# Nanobody edits at the surface of a bacterial DUF4160 protein

The target was a bacterial protein containing DUF4160, a domain of unknown function; the sequence used may represent only one domain of the protein. The binding site ran from a strand, through a loop, onto a helix, and mixed hydrophobic side chains with lysines and asparagines.

Target sequence: MCGTISLGKLKKSGYIFITWIGDHDPYHVHIFKDGKEIAKYNLEDNVVIKGKINNKILKAIAELRKEKRL

The binder was a nanobody (VHH) of 123 residues.

Starting binder sequence: QVQLVESGGGLVQAGGSLRLSCAASGAIDDLAVMTWFRQAPGKEREFVAAVFMFDDSTTYLPSVKGRFTISRDNAKNTVYLQMSSLKPEDTAVYYCGGIKYYSGLSAEDVDYWGQGTQVTVSS

Structure prediction before any mutation:
Amino acid sequence: MCGTISLGKLKKSGYIFITWIGDHDPYHVHIFKDGKEIAKYNLEDNVVIKGKINNKILKAIAELRKEKRL
Amino acid sequence: QVQLVESGGGLVQAGGSLRLSCAASGAIDDLAVMTWFRQAPGKEREFVAAVFMFDDSTTYLPSVKGRFTISRDNAKNTVYLQMSSLKPEDTAVYYCGGIKYYSGLSAEDVDYWGQGTQVTVSS
């Protein structure tokens, strides 16, 4: 349940995007589908830390940033 | 289920320019990244350039940055590599690649390859 803290949980395009209280530098997000973590993405450098992401996830991240929710 | 066909290769003098084309067909809406790689004789395939399909952002091999430009047309079915200030070391077979699941830009990350087009730069 790490990452269920309300400050970092976002739902977009069928994925859940979570930052934790006390997340480290660089700033990054954990990405979940159907309750399973599928990737970690570095928001500072725009690179995948772990896992793989498709174009739908990339679009979702960009939209969340434009909305200032990331 | 993506088909990629390169064209535009040929023989060109050092300092010259050439534009490569990559026509994409099939399930192209699933692609996250389109890339160009190249392979000189006896060498591994080397990343050259990439464009992210969502926002058209680009990334380049440092040695070609400022000389090569990756771009897409309005239909978004064709990706180009505009090459200028060509050098003999740019001589290679150039491959178009498609990435469905982005995690990196190495050759192992590419899901679909074209058959390649030869570029030869004479001194």

Residues are numbered sequentially along each chain, without an antibody numbering scheme. All structures and binding effects are computational predictions, not experimental measurements.

In the starting model, the binder used all three of its complementarity-determining regions (CDRs). Ala32 in CDR1 lay against Asn55 of the target helix, and Phe54 in CDR2 against Lys59 and Ala62. In CDR3, Tyr101 met the target's Lys52 and Asn54, Ser103 met Lys52, and Tyr102 met Val48 and Ile53, with a main-chain hydrogen bond to the latter. Each trial was compared with the parent sequence, meaning the best design up to that point.

## Contacts with the target's helix and loop

Carrying F54E, the modelled complex appeared less stable than that of the parent sequence. The binder's Phe54 had rested on Lys59 and Ala62 of the target, whereas the glutamate variant could not be placed with confidence. Although a carboxylate might pair with a lysine, the result suggested that the ring's contact with the alanine and the lysine's hydrocarbon stem was worth more.

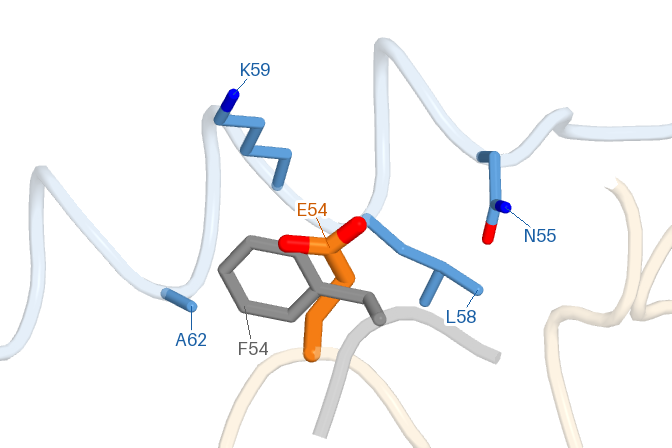
F54E is shown near target residues Asn55, Leu58, Lys59 and Ala62, with the old side chain in gray, the new one in orange and the target's residues in blue. The close-ups each come from a single predicted structure, whose polar contacts are dashed; the text follows the consensus of the predictions, so the two can differ.

Introduced into CDR3, Y102F gave a lower predicted affinity. Tyr102 had contacted the target's Val48 and Ile53, and no reliable binding mode emerged with phenylalanine. Because this edit preserves both the ring and the backbone groups, the loss pointed to a role for the hydroxyl, which the starting contacts did not explain.

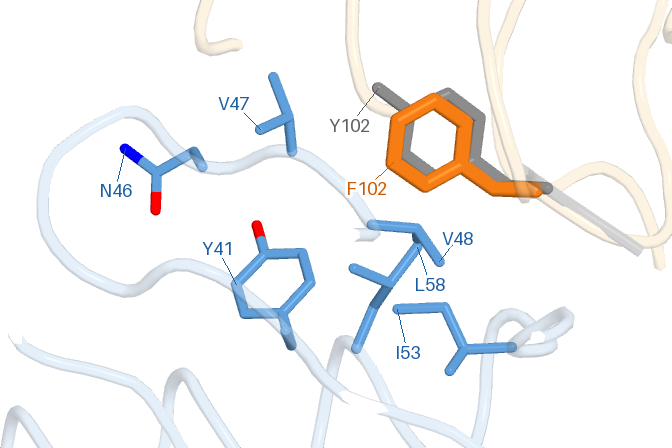
Y102F is shown with target residues Tyr41, Asn46, Val47, Val48, Ile53 and Leu58.

Together, L31I and S103P were expected to weaken the complex. The binder's Leu31 had only grazed the target's Asn55, while Ser103 had lain against Lys52; the variant's position on the target was uncertain. Proline could have constrained the backbone next to Tyr102, and isoleucine added branching near the CDR1 backbone, but the two effects could not be separated.

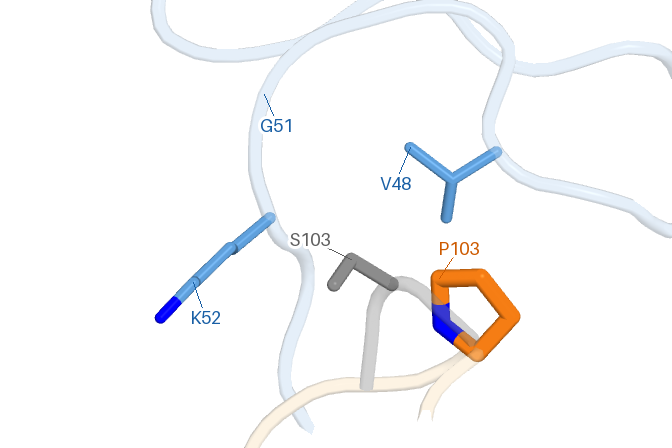
S103P is shown with target residues Val48, Gly51 and Lys52.

In this binder, A32R with F54Y reduced predicted binding. Both original residues had faced the target helix, Ala32 at Asn55 and Phe54 at Lys59 and Ala62, and the variant lacked a well-defined placement. A long, positive arginine may have been hard to fit beside a lysine-bearing helix, or the added hydroxyl may have disturbed the ring's contact. Neither edit was tested alone.

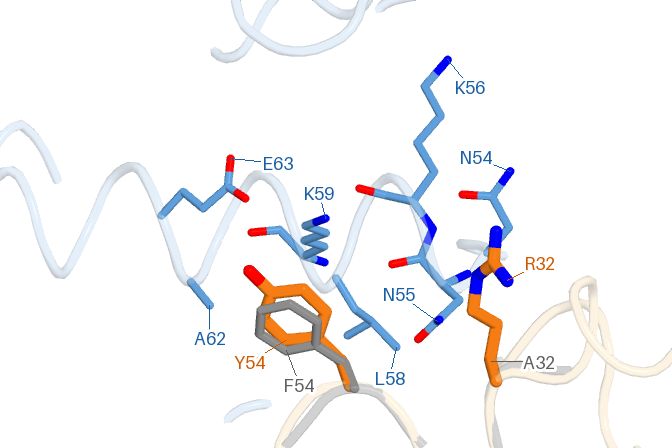
A32R and F54Y are overlaid on the parent's pose, near target residues including Asn55, Leu58, Lys59 and Ala62.

## In and around the contact patch

With L105F, the complex was predicted to be more stable, and this variant became the parent sequence. Neither leucine nor phenylalanine at this CDR3 position touched the target consistently. Elsewhere, however, the binder's Phe52 in CDR2 gained a hydrophobic contact with the target's Leu58. The benefit was therefore probably indirect, perhaps arising from altered packing among the binder's loops.

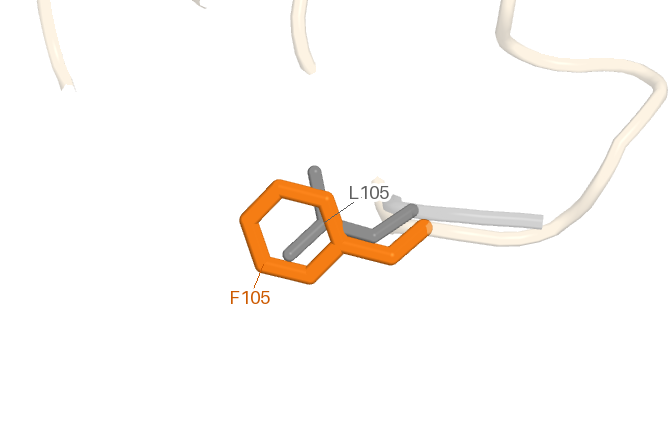
L105F is shown with no target residue close enough to be drawn.

The A32H edit gave a sharply compromised predicted affinity. Alanine had fitted against the target's Asn55, but with histidine the binder found no dependable orientation. A plausible reading was that this spot beside the helix had room for a methyl group and not for a ring, consistent with the earlier variant containing arginine.

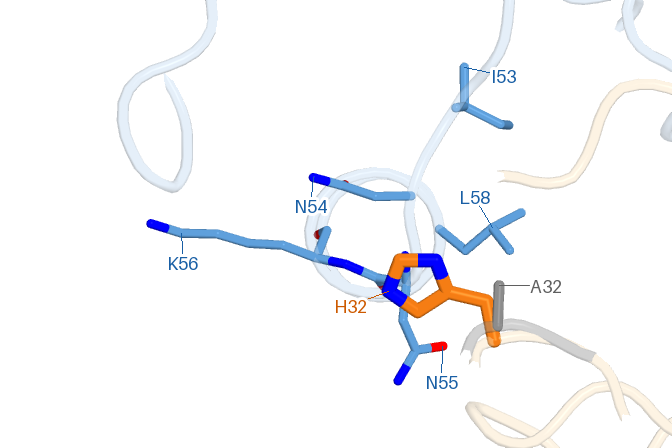
A32H is overlaid on the parent's pose, with target residues Ile53, Asn54, Asn55, Lys56 and Leu58.

M53L was expected to leave the complex essentially unchanged, and it was not retained. The binder's Met53, in CDR2, had brushed the target's Asn55, whereas leucine made no persistent contact. That marginal contact appeared to contribute little, even though it lay between two interacting phenylalanines in the binder's sequence.

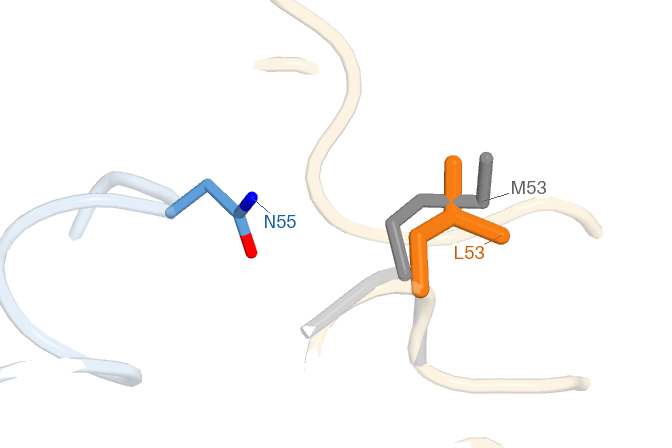
M53L is shown with target residue Asn55.

In CDR1, L31F did not appreciably alter predicted binding, so the parent sequence was kept. Phenylalanine, like leucine, made only glancing contact with the target's Asn55. The backbone of the binder's Asp29 gained a hydrogen bond to that asparagine, but an exposed hydrogen bond competes with water, which may be why it brought no clear advantage.

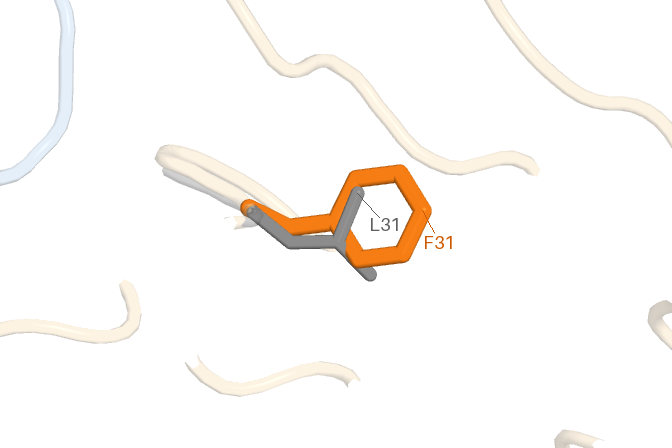
L31F is shown without target residues, none being near enough to draw.

Carrying I99L and S103A, the modelled complex appeared more stable than that of the parent sequence, and both edits were carried forward. Position 99 had no lasting target contact before or after, and Ala103 lay against the target's Lys52 as serine had. The gains came at the tyrosines between them: Tyr101 now reached the target's Ile53, and Tyr102 added Val47 and Leu58. CDR3 seemed to have settled more fully onto the hydrophobic surface, although neither edit could be credited individually.

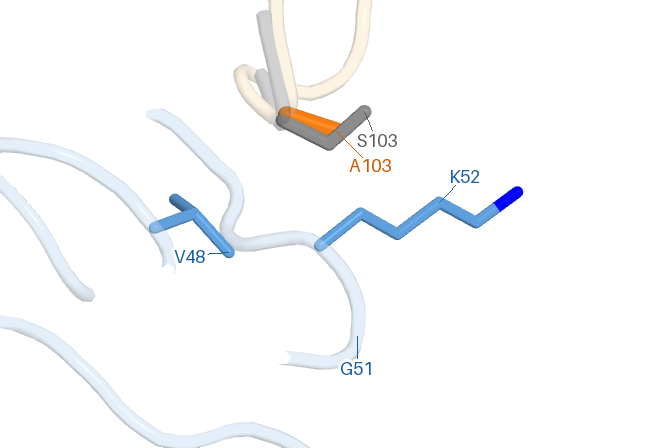
S103A is shown with target residues Val48, Gly51 and Lys52.

## The aromatic residues and their surroundings

Introduced together, Y101N and Y102F lowered the predicted affinity greatly. Tyr101 had spanned the target's Lys52, Ile53 and Asn54. In this parent, Tyr102 also formed a side-chain hydrogen bond to the backbone of the target's Asn46, alongside its packing and its main-chain bond to Ile53. The variant gave no trustworthy arrangement of the two proteins. Phenylalanine cannot make the Asn46 bond, and asparagine offers much less surface than a ring. Y102F had been unfavorable alone in an earlier parent, so the share due to Y101N remained unknown.

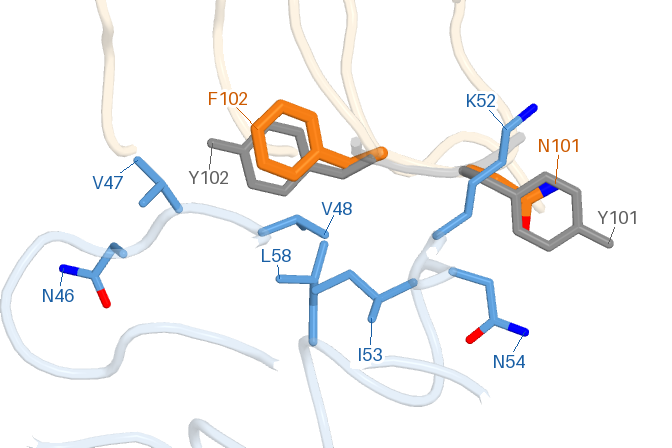
Y101N and Y102F are shown with target residues Asn46, Val47, Val48, Lys52, Ile53, Asn54 and Leu58.

The pair F54W and Y101D was expected to weaken the complex severely. The binder's Phe54 by now covered Leu58 as well as Lys59 and Ala62 on the target helix, and Tyr101 lay along the target loop. Neither set of contacts could be confirmed in the poorly defined variant complex. Tryptophan may have been too large, or aspartate too short and polar to replace a ring, even near the target's Lys52.

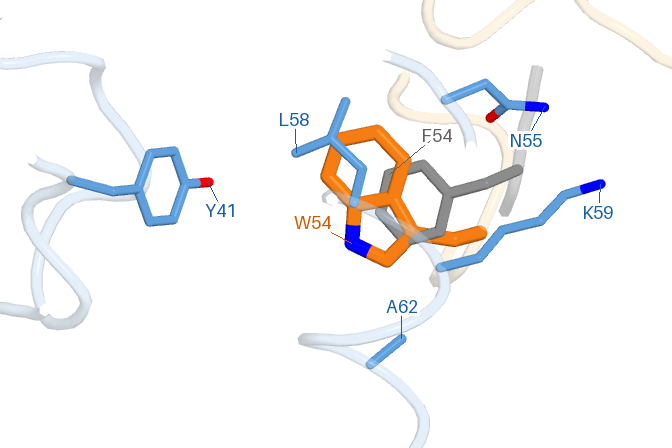
F54W is shown with target residues Tyr41, Asn55, Leu58, Lys59 and Ala62.

In CDR1, V33I boosted predicted binding, and the variant became the parent sequence. Neither valine nor isoleucine made regular contact with the target, so the contacts did not account for the gain. The extra carbon may have helped support the loop that presents the neighboring Ala32.

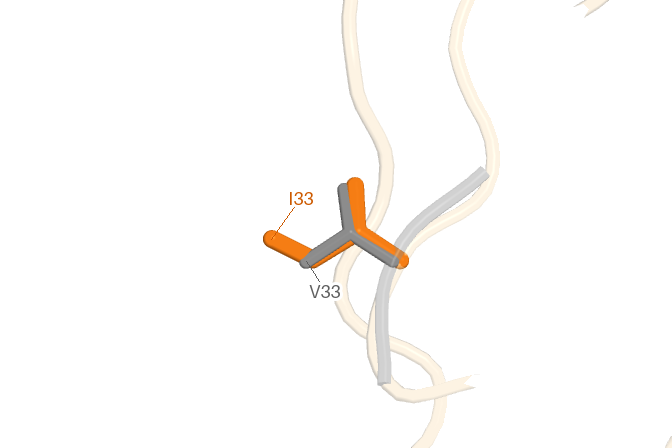
V33I is shown with no target residue within drawing range.

With F54L and A103V, the complex was predicted to be far less stable than that of the parent sequence. The binder's Phe54 had lain across the target's Leu58, Lys59 and Ala62, and Ala103 against Lys52; the variant could not be positioned reliably. Both replacements were hydrophobic, which suggested that shape mattered too. Leucine lacks a flat aromatic face and valine adds bulk close to the backbone, and either could have been responsible.

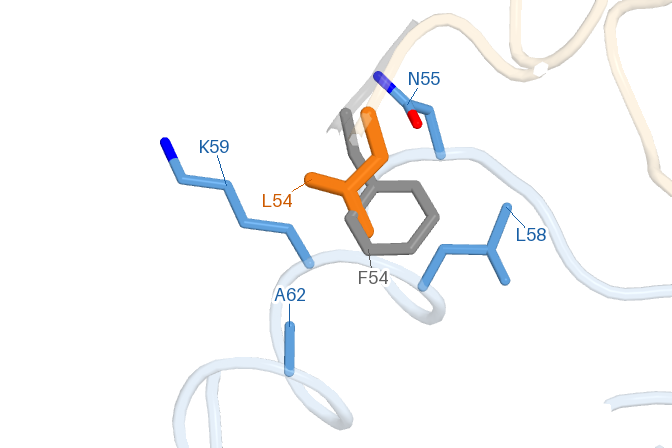
F54L is shown with target residues Asn55, Leu58, Lys59 and Ala62.

## Across the loop, strand and helix

Introduced into the binder, Y101F gave a roughly conserved predicted affinity and was not carried forward. Phenylalanine kept the tyrosine's contacts with the target's Lys52, Ile53 and Asn54. The ring thus appeared sufficient at position 101, in contrast to position 102, where the same loss of a hydroxyl had been unfavorable.

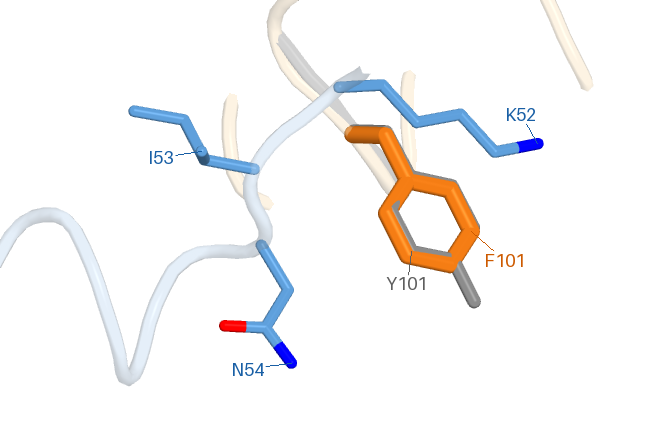
Y101F is shown with target residues Lys52, Ile53 and Asn54.

A32P was expected to weaken the complex substantially. Proline still lay against the target's Asn55, as alanine had, so the contacts offered no explanation. Its ring adds bulk, restricts the backbone and removes an amide hydrogen, any of which could have strained CDR1. With the histidine result, this suggested a need for a compact residue with an ordinary backbone.

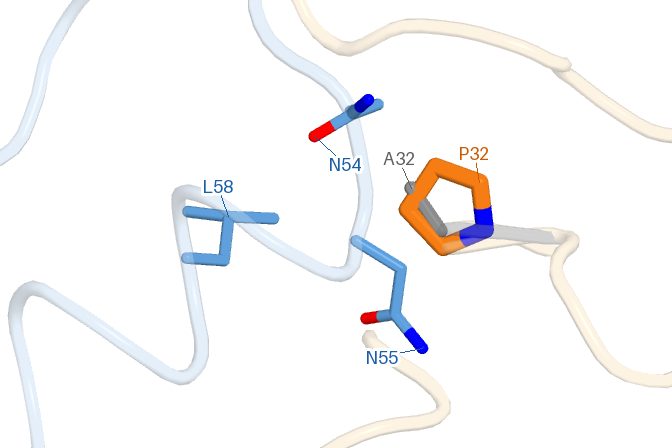
A32P is shown with target residues Asn54, Asn55 and Leu58.

In CDR3, Y102D reduced predicted binding by a large margin. Tyr102 had contacted the target's Tyr41, Val47, Val48, Ile53 and Leu58 while hydrogen bonding to the backbones of Asn46 and Ile53. With aspartate, no convincing bound arrangement was found. A short, charged side chain would probably leave this hydrophobic surface uncovered and fall short of Asn46.

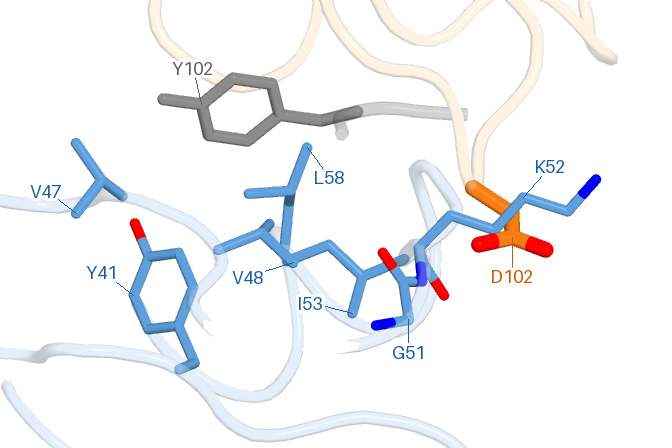
Y102D is overlaid on the parent's pose, with target residues including Tyr41, Val47, Val48, Ile53 and Leu58.

Carrying F52R, the modelled complex appeared much less stable than that of the parent sequence. The binder's Phe52 had rested on the target's Leu58, and the arginine variant had no well-supported placement. Exchanging a nonpolar ring for a flexible, charged side chain likely suited that leucine poorly, and it may also have disturbed packing within the binder.

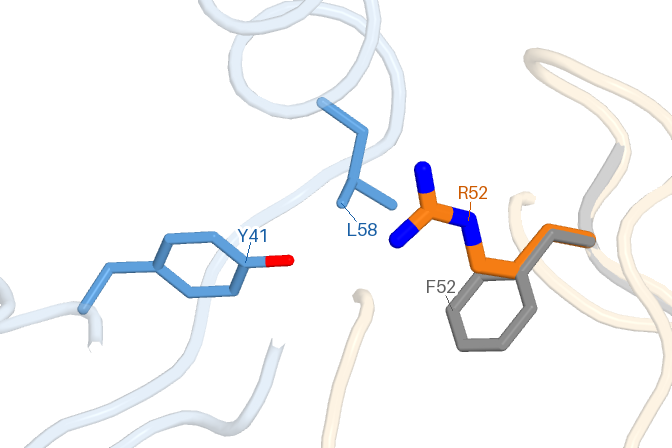
F52R is overlaid on the parent's pose, with target residues Tyr41 and Leu58.

## The resulting interface

The best design overall carried V33I, I99L, S103A and L105F. It was predicted to bind far better than the starting design, although its interface was modelled with only moderate confidence.

Final binder sequence: QVQLVESGGGLVQAGGSLRLSCAASGAIDDLAIMTWFRQAPGKEREFVAAVFMFDDSTTYLPSVKGRFTISRDNAKNTVYLQMSSLKPEDTAVYYCGGLKYYAGFSAEDVDYWGQGTQVTVSS

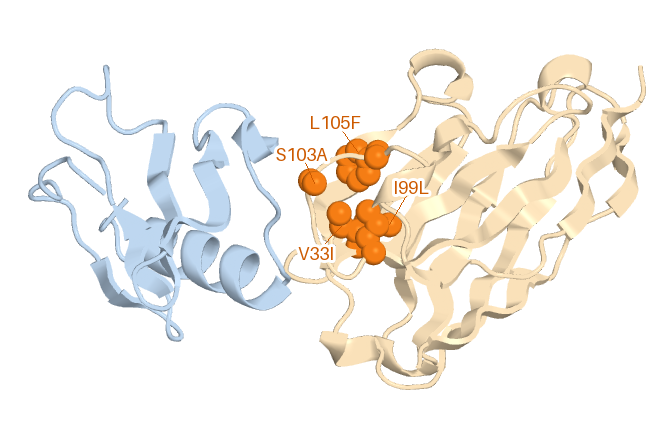
The whole final complex is shown with the target in pale blue, the binder in pale orange and the side chains that differ from the start as orange spheres.

The predictions favored an interface carried by four aromatic binder residues. Position 102 called for tyrosine, with its ring on the target's Tyr41, Val47, Val48, Ile53 and Leu58, its hydroxyl at the Asn46 backbone and its main chain paired with Ile53. Position 101 accepted tyrosine or phenylalanine along the target's Lys52, Ile53 and Asn54. Phenylalanine was favored at binder positions 52 and 54, both meeting the target's Leu58 and the latter also Lys59 and Ala62.

Beside these rings, the models preferred alanine at position 32, facing the target's Asn55, and a small residue at 103, facing Lys52, though position 103 was never edited alone. Positions 31 and 53 tolerated the single hydrophobic exchanges tried. Three of the four retained edits were modest hydrophobic changes with no consistent target contact, so the residues supporting the loops also merited attention.

The predictions argued against charged replacements for the aromatic residues, despite the target's nearby lysines, against removing the hydroxyl of Tyr102, and against bulk or proline at position 32.